Side-chain replacements in a nanobody directed at a MoaD/ThiS family protein

The target was a member of the MoaD/ThiS family of small, ubiquitin-like sulfur carriers. Its site combined hydrophobic strand residues with loops bearing charged side chains.

Target sequence: MQWQVTIDDDVQKIDLPKGSTASDLVNRLKLHPDGLLVVTDEEKMRPIPLISKLPDMPIRIILVASGG

Starting nanobody: QVQLQESGGGLVQAGGSLRLSCAASGGTSSIYLMGWFRQAPGKEREFVAASDWSDGDTYYADSVRGRFTISRDNAKNTVYLEMNSLKPEDTAVYYCAALARRGGLSRFSNVKFFWGQGTQVTVSS

The two are predicted to dock like this:
Amino acid sequence: MQWQVTIDDDVQKIDLPKGSTASDLVNRLKLHPDGLLVVTDEEKMRPIPLISKLPDMPIRIILVASGG
Amino acid sequence: QVQLQESGGGLVQAGGSLRLSCAASGGTSSIYLMGWFRQAPGKEREFVAASDWSDGDTYYADSVRGRFTISRDNAKNTVYLEMNSLKPEDTAVYYCAALARRGGLSRFSNVKFFWGQGTQVTVSS
């Protein structure tokens, strides 16, 4: 299954098994989970807990350290 | 632009409780989420809790779920973090954070975090 993932202005398509979690996505991208927030990429940006299944929709990752 | 002011930090024994407050001013109509991150010495800032600005839905990091409660007073543009069953590993500077869009209309525009100055929470064993 493929997700569209946006990090800042960078858009990628990431393949993961159906039922994959936000943690699986973060690990696939080789990102440190302490430095980010995973949200739905829509008008209501909803945080996705790391243990929760990724919804079938665009995903956005917001890096905490982008300002420092 | 959004300005954030935290209060309520301090020293507490393990098992104790604290309540943090954060008031937002300026540009608050562009906020998506408001809540807290924390930073322990030698570590990066990590997510703690947030509340959705429009409907009040709440979100927690796994490490605090069941012990911390975030709540919101819409009339005061204020969120609260009630921290219970505190552990020494909760020791950190707690930063109020708002996730907000600059420029308003484009979902690709300046969505970023705005930060308070931080309040120290120290949990002694």

Numbering is sequential along each chain and follows no antibody scheme; residues belong to the binder unless assigned to the target. All structures and outcomes were predicted by computer, and real binding may differ.

In the starting model, CDR3 residues Leu99 and Phe113 lay against a hydrophobic patch formed by target Leu37, Ile62 and Val64. In CDR2, Asp52, Asp55 and Asp57 gathered around target Lys44, while Tyr59 rested on target Arg46 and Pro47. Each trial was built on, and compared with, the best design so far, termed the template.

1. Tyr32Leu + Asp52Glu ranked worse than the starting design. Tyr32 had grazed target Glu43 and Met45, and Asp52 had packed against target Lys44. The variant could not be placed reliably, so its contacts offered no explanation.

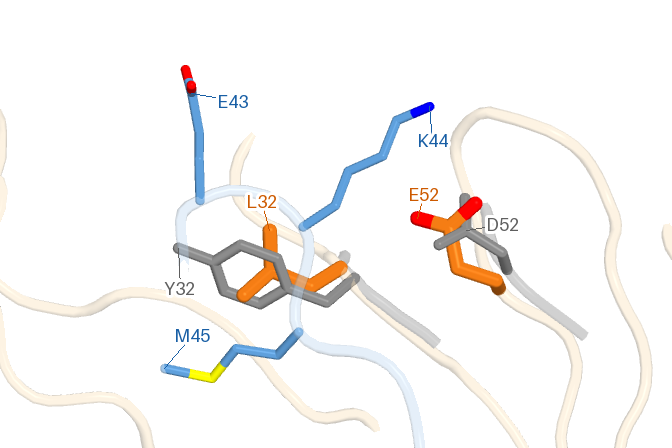
Tyr32Leu + Asp52Glu, with old side chains in gray, new ones in orange, and target Glu43, Lys44 and Met45 in blue. Throughout, dashed lines are the polar contacts of just the one model drawn; some don't hold up in repeat predictions, and the text doesn't count them.

2. Arg102Lys + Phe113Leu improved the modelled interface and gave a new template. Phe113 had covered target Leu37, Ile62 and Val64; Leu113 met target Leu36 and Leu37 and formed backbone-to-backbone hydrogen bonds with target Leu63 and Ala65. The smaller side chain may have let the main chains pair. However, Lys102 also brushed target Ser66, where arginine had lacked a steady partner, and packing increased elsewhere, so this trial alone credited neither replacement.

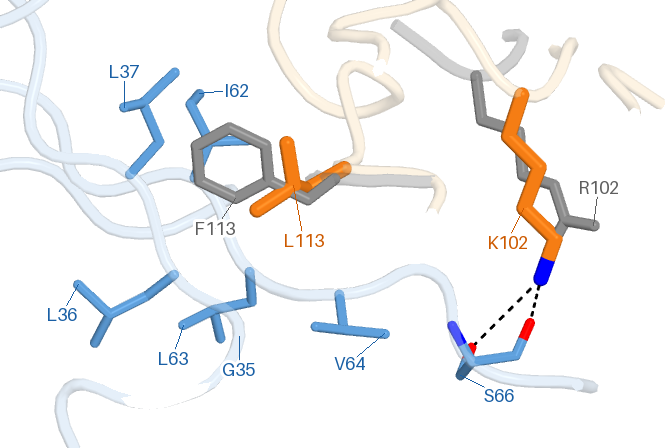
Arg102Lys + Phe113Leu near target Leu36, Leu37, Leu63 and Ser66, with the old binder laid onto the new pose.

3. Tyr32Phe ranked better and was carried forward. Both rings packed against target Met45, so the contacts did not explain the gain, although losing the hydroxyl plausibly suited this CDR1 position to its nonpolar neighbour.

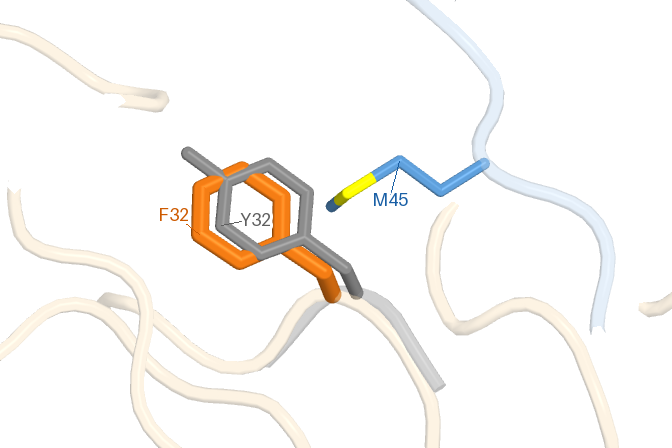
Tyr32Phe beside target Met45.

4. With Tyr59Gly + Leu99Val, the modelled interface deteriorated. Glycine gave up the ring's contact with target Arg46 and Pro47. Valine only skimmed target Leu37, Met45 and Ile62, whereas leucine had sat against target Leu37 and Ile62. Either loss of packing could have been responsible.

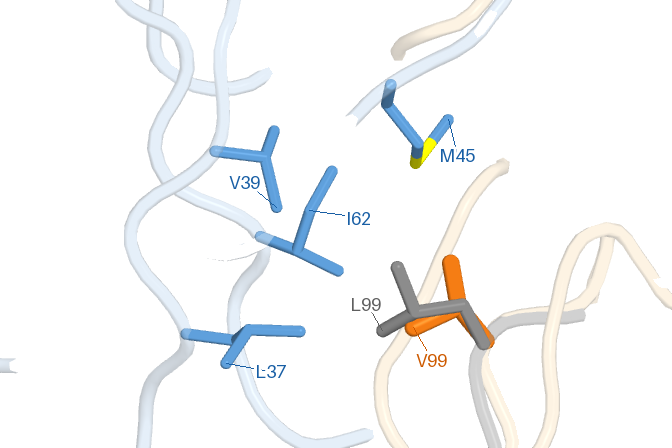
Leu99Val among target Leu37, Val39, Met45 and Ile62.

5. Arg107Asn + Leu113Phe ranked far worse. No dependable arrangement of the complex emerged. Arg107 had made no lasting contact, whereas Leu113 had touched target Leu36 and paired with the target backbone, making the restored phenylalanine the likelier, though unproven, cause.

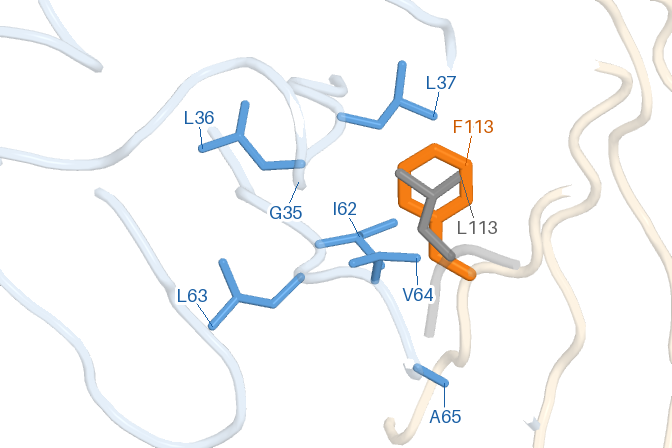
Leu113Phe near target Leu36, Leu37, Leu63 and Ala65.

6. Asp52Arg + Leu113Phe caused a large deterioration in the modelled interface. The binder's position became uncertain. Besides disturbing the residue that paired with the target backbone, this combination put a positive charge where Asp52 had met target Lys44, and repulsion may have contributed.

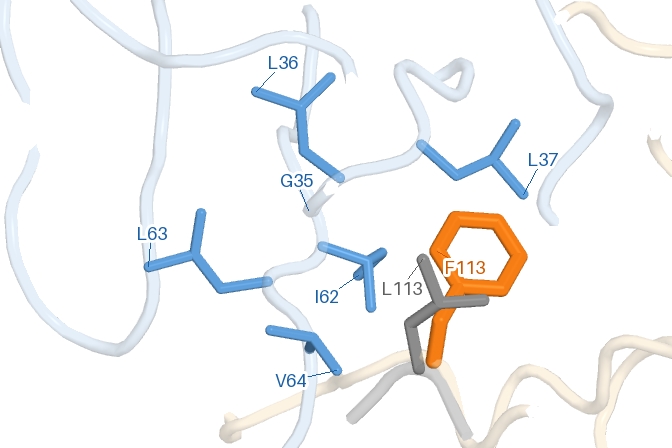
Leu113Phe near target Leu36, Leu37 and Val64, with the variant laid onto the earlier design's pose.

7. Tyr59Trp ranked worse than the template. The indole kept tyrosine's contacts with target Arg46 and Pro47 and also reached target Lys44. Broader contact therefore brought no advantage, and the reason for the decline was not evident.

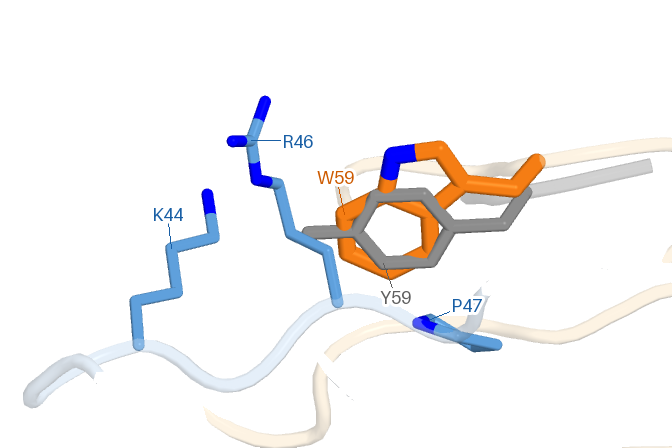
Tyr59Trp with target Lys44, Arg46 and Pro47.

8. Tyr59Trp + Leu99Ile ranked better, and both replacements entered the template. Trp59 made the same contacts as in trial 7, so the comparison pointed to Ile99 as the source of the gain, at least alongside tryptophan. Like leucine, it packed against target Leu37 and Ile62; its branching nearer the backbone may have fitted these strands more closely. The gain came although Arg45 lost a backbone hydrogen bond to target Asp34 and Asp57 lost packing against target Lys44.

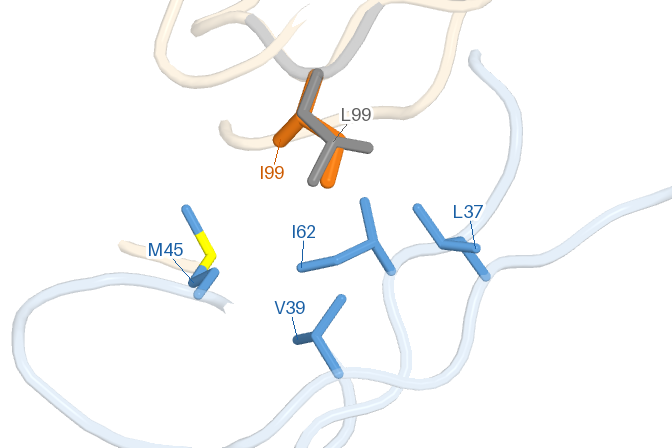
Leu99Ile among target Leu37, Val39, Met45 and Ile62.

9. After Ala50Ile + Asp57Ser, the modelled interface deteriorated sharply. Serine exchanged the salt bridge to target Lys44 for a hydrogen bond. Ile50 touched target Pro47, as alanine had, but Leu33 lost that proline and Ser109 lost its packing against target Asp8. New contacts with target Asp34 and Arg60 did not compensate. Lost charge pairing and crowding at the proline were both plausible causes.

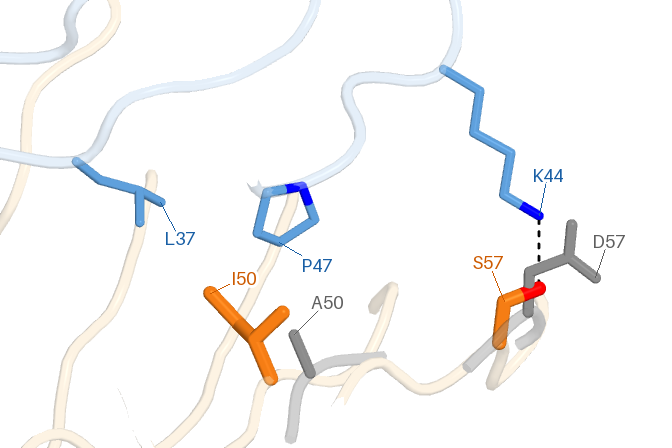
Ala50Ile + Asp57Ser with target Leu37, Lys44 and Pro47.

10. Leu113Asp ranked far worse. Leucine had lain against target Leu36 and Val64, and the variant yielded no trustworthy placement. A carboxylate is costly to remove from water and was probably ill suited to these hydrophobic surroundings.

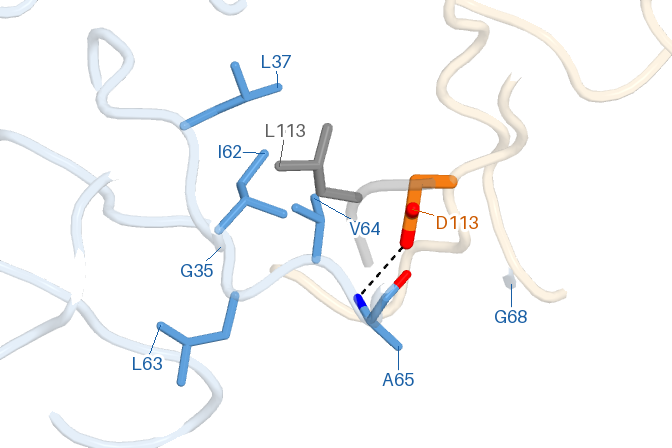
Leu113Asp near target Leu37, Ile62, Leu63 and Val64.

11. Asp52Val made the modelled interface deteriorate greatly. Aspartate had packed against target Lys44, whereas valine scarcely reached it, and Ser109 no longer packed against target Asp8. Although Asp52 formed no salt bridge, its charge or polarity may have helped to accommodate the lysine.

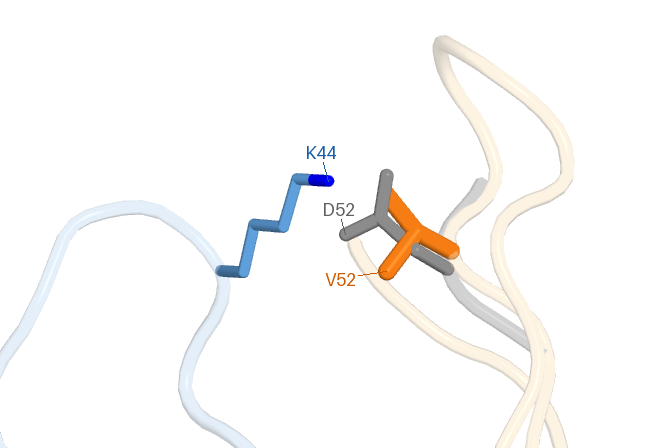
Asp52Val beside target Lys44.

12. Phe32Ile + Phe108Tyr ranked worse. Isoleucine failed to maintain the ring's contact with target Met45. In CDR3, Tyr108 made a backbone hydrogen bond to target Arg60 in place of phenylalanine's packing, and Ser109 again lost packing against target Asp8. The new bond apparently did not repay these losses, whose separate costs were unknown.

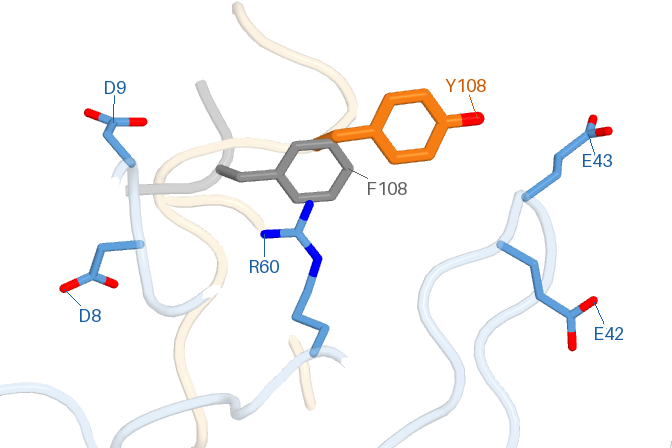
Phe108Tyr with target Asp8, Asp9, Glu42 and Arg60.

13. With Phe32Gly + Asp57Asn, the design ranked far worse. Glycine left target Met45, and neutral asparagine, despite resembling aspartate in shape, kept no stable hold on target Lys44. Asp52 and Ser109 also lost packing, while Glu44 gained target Pro33 and Val111 gained target Met45. The missing ring, the missing charge or both could have accounted for the result.

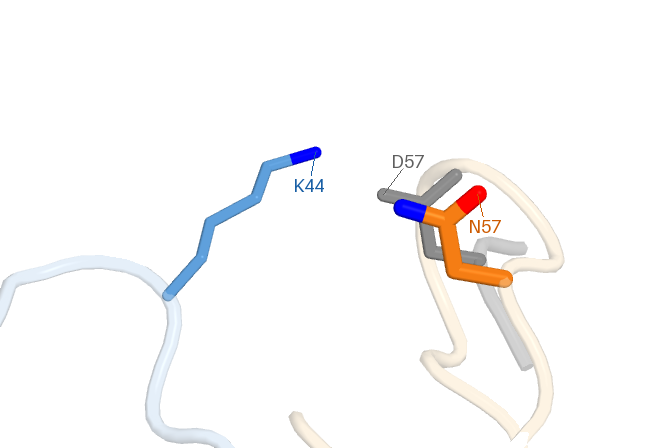
Asp57Asn beside target Lys44.

14. Ile99Val + Leu113Lys led to a severe deterioration of the modelled interface. The complex was too uncertain for contacts to be assigned. Both original residues had faced the hydrophobic patch, which a shorter side chain and a charged one would be expected to match poorly.

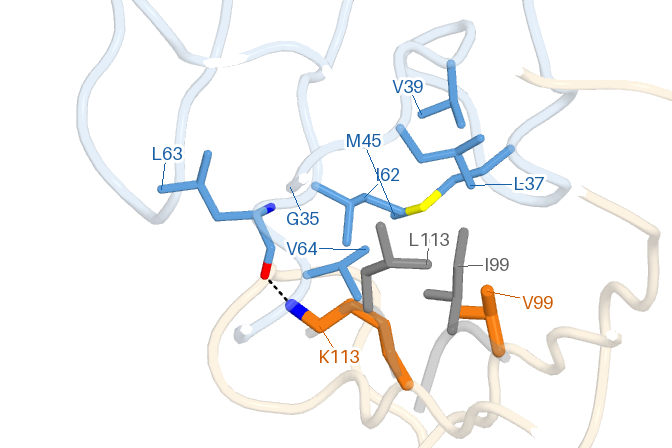
Ile99Val + Leu113Lys with target Leu37, Val39, Ile62 and Val64.

15. Asp52Gly + Leu113Ser ranked far worse. The prediction settled on no reliable orientation. Glycine removed the side chain that had met target Lys44, and small, polar serine replaced the leucine against target Leu36 and Val64, so both regions may have suffered.

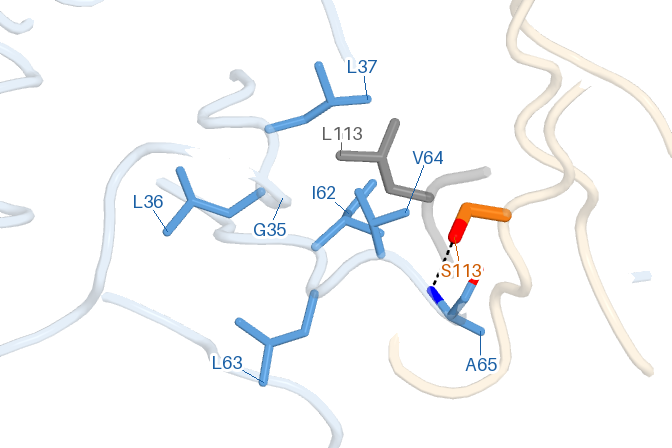
Leu113Ser near target Leu36, Leu37, Val64 and Ala65.

16. Under Asp55Gln + Ile99Met, the modelled interface deteriorated steeply. The variant had no credible docking geometry. Glutamine lacked the charge behind Asp55's salt bridge to target Lys44, and flexible methionine might have fitted target Leu37 and Ile62 less well than isoleucine, but the effects could not be separated.

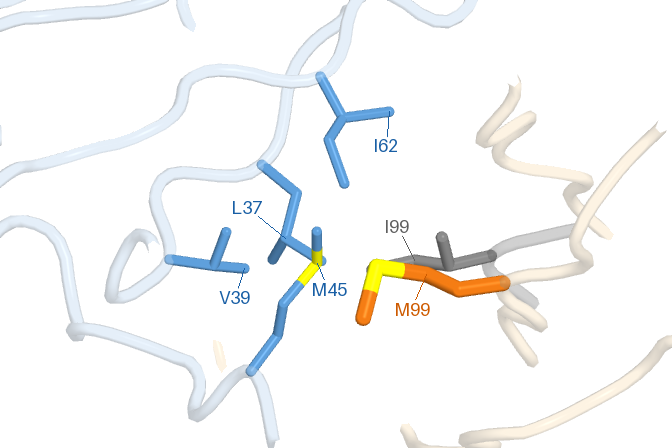
Ile99Met among target Leu37, Val39, Met45 and Ile62.

17. Leu113Phe, made alone, ranked far worse. The ring added target Leu37 and Ile62 to leucine's packing partners and kept the backbone hydrogen bond to target Ala65, but lost the one to target Leu63. Phe108 and Ser109 lost packing against target Arg60 and Asp8, respectively, although Asp57 regained it against target Lys44. The bulkier residue seemed to unseat CDR3, which supported leucine as the useful replacement in trial 2.

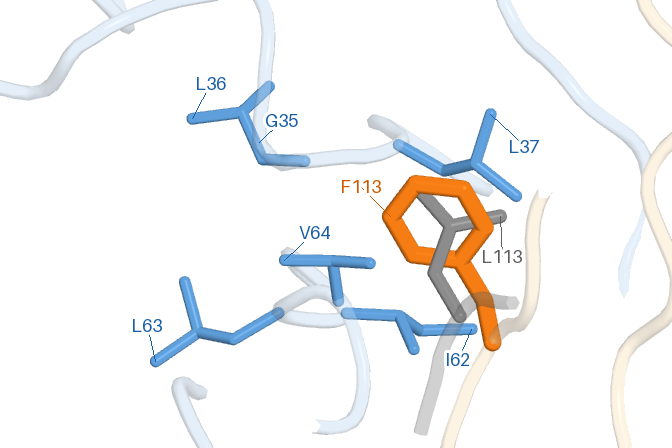
Leu113Phe near target Leu36, Leu37, Ile62, Leu63 and Val64.

18. Ile99Leu + Phe108His ranked far worse than the template. Leu99 retained target Leu37 and Ile62. His108 kept phenylalanine's contact with target Arg60, added packing against target Glu42 and Met45, and formed hydrogen bonds with target Glu42 and Arg60, while Ser109 lost packing against target Asp8. The direction agreed with trial 8, but the contacts did not explain so large a decline.

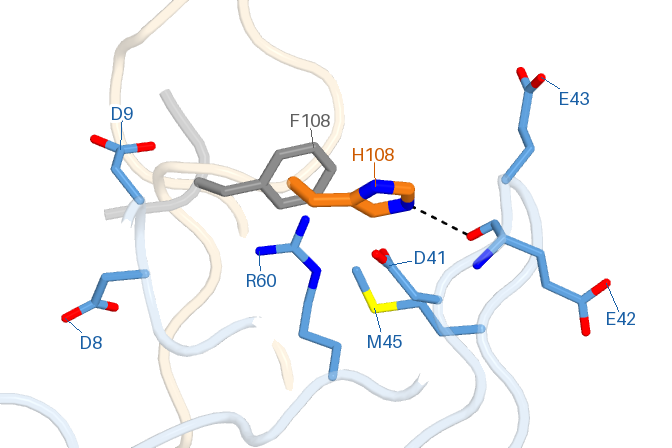
Phe108His with target Asp8, Glu42, Met45 and Arg60.

The best design overall was the template from trial 8, carrying Tyr32Phe + Tyr59Trp + Leu99Ile + Arg102Lys + Phe113Leu. It ranked far better than the starting nanobody, and its interface was predicted with moderate confidence.

Final sequence: QVQLQESGGGLVQAGGSLRLSCAASGGTSSIFLMGWFRQAPGKEREFVAASDWSDGDTWYADSVRGRFTISRDNAKNTVYLEMNSLKPEDTAVYYCAAIARKGGLSRFSNVKLFWGQGTQVTVSS

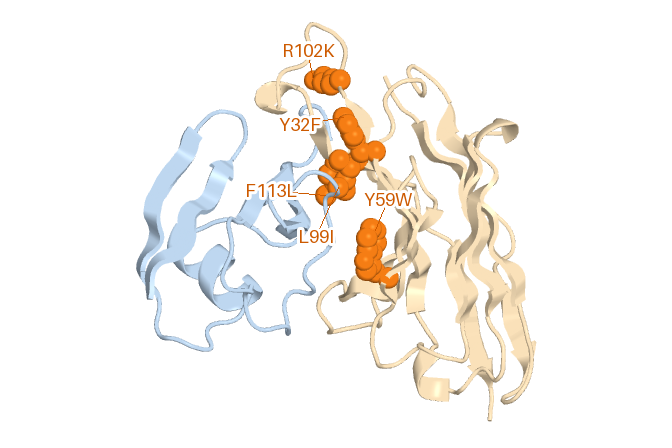
The final complex, with the target in pale blue, the binder in pale orange and side chains differing from the start as orange spheres.

The predictions favored medium-sized aliphatic residues against the target's hydrophobic patch: isoleucine at position 99 and, most clearly, leucine at 113, whose backbone paired with target Leu63 and Ala65. Around target Lys44 they favored keeping Asp52, together with the salt-bridging Asp55 and Asp57, although the latter two were only replaced in combinations. Phenylalanine was preferred at position 32 against target Met45. Aromatic residues also served at 108 against target Arg60 and at 59 against target Arg46 and Pro47, though tryptophan alone was no advance on tyrosine. The predictions argued against aromatic, charged or small polar residues at 113, against removing acidic groups from CDR2, and against assuming that added contacts make a better interface.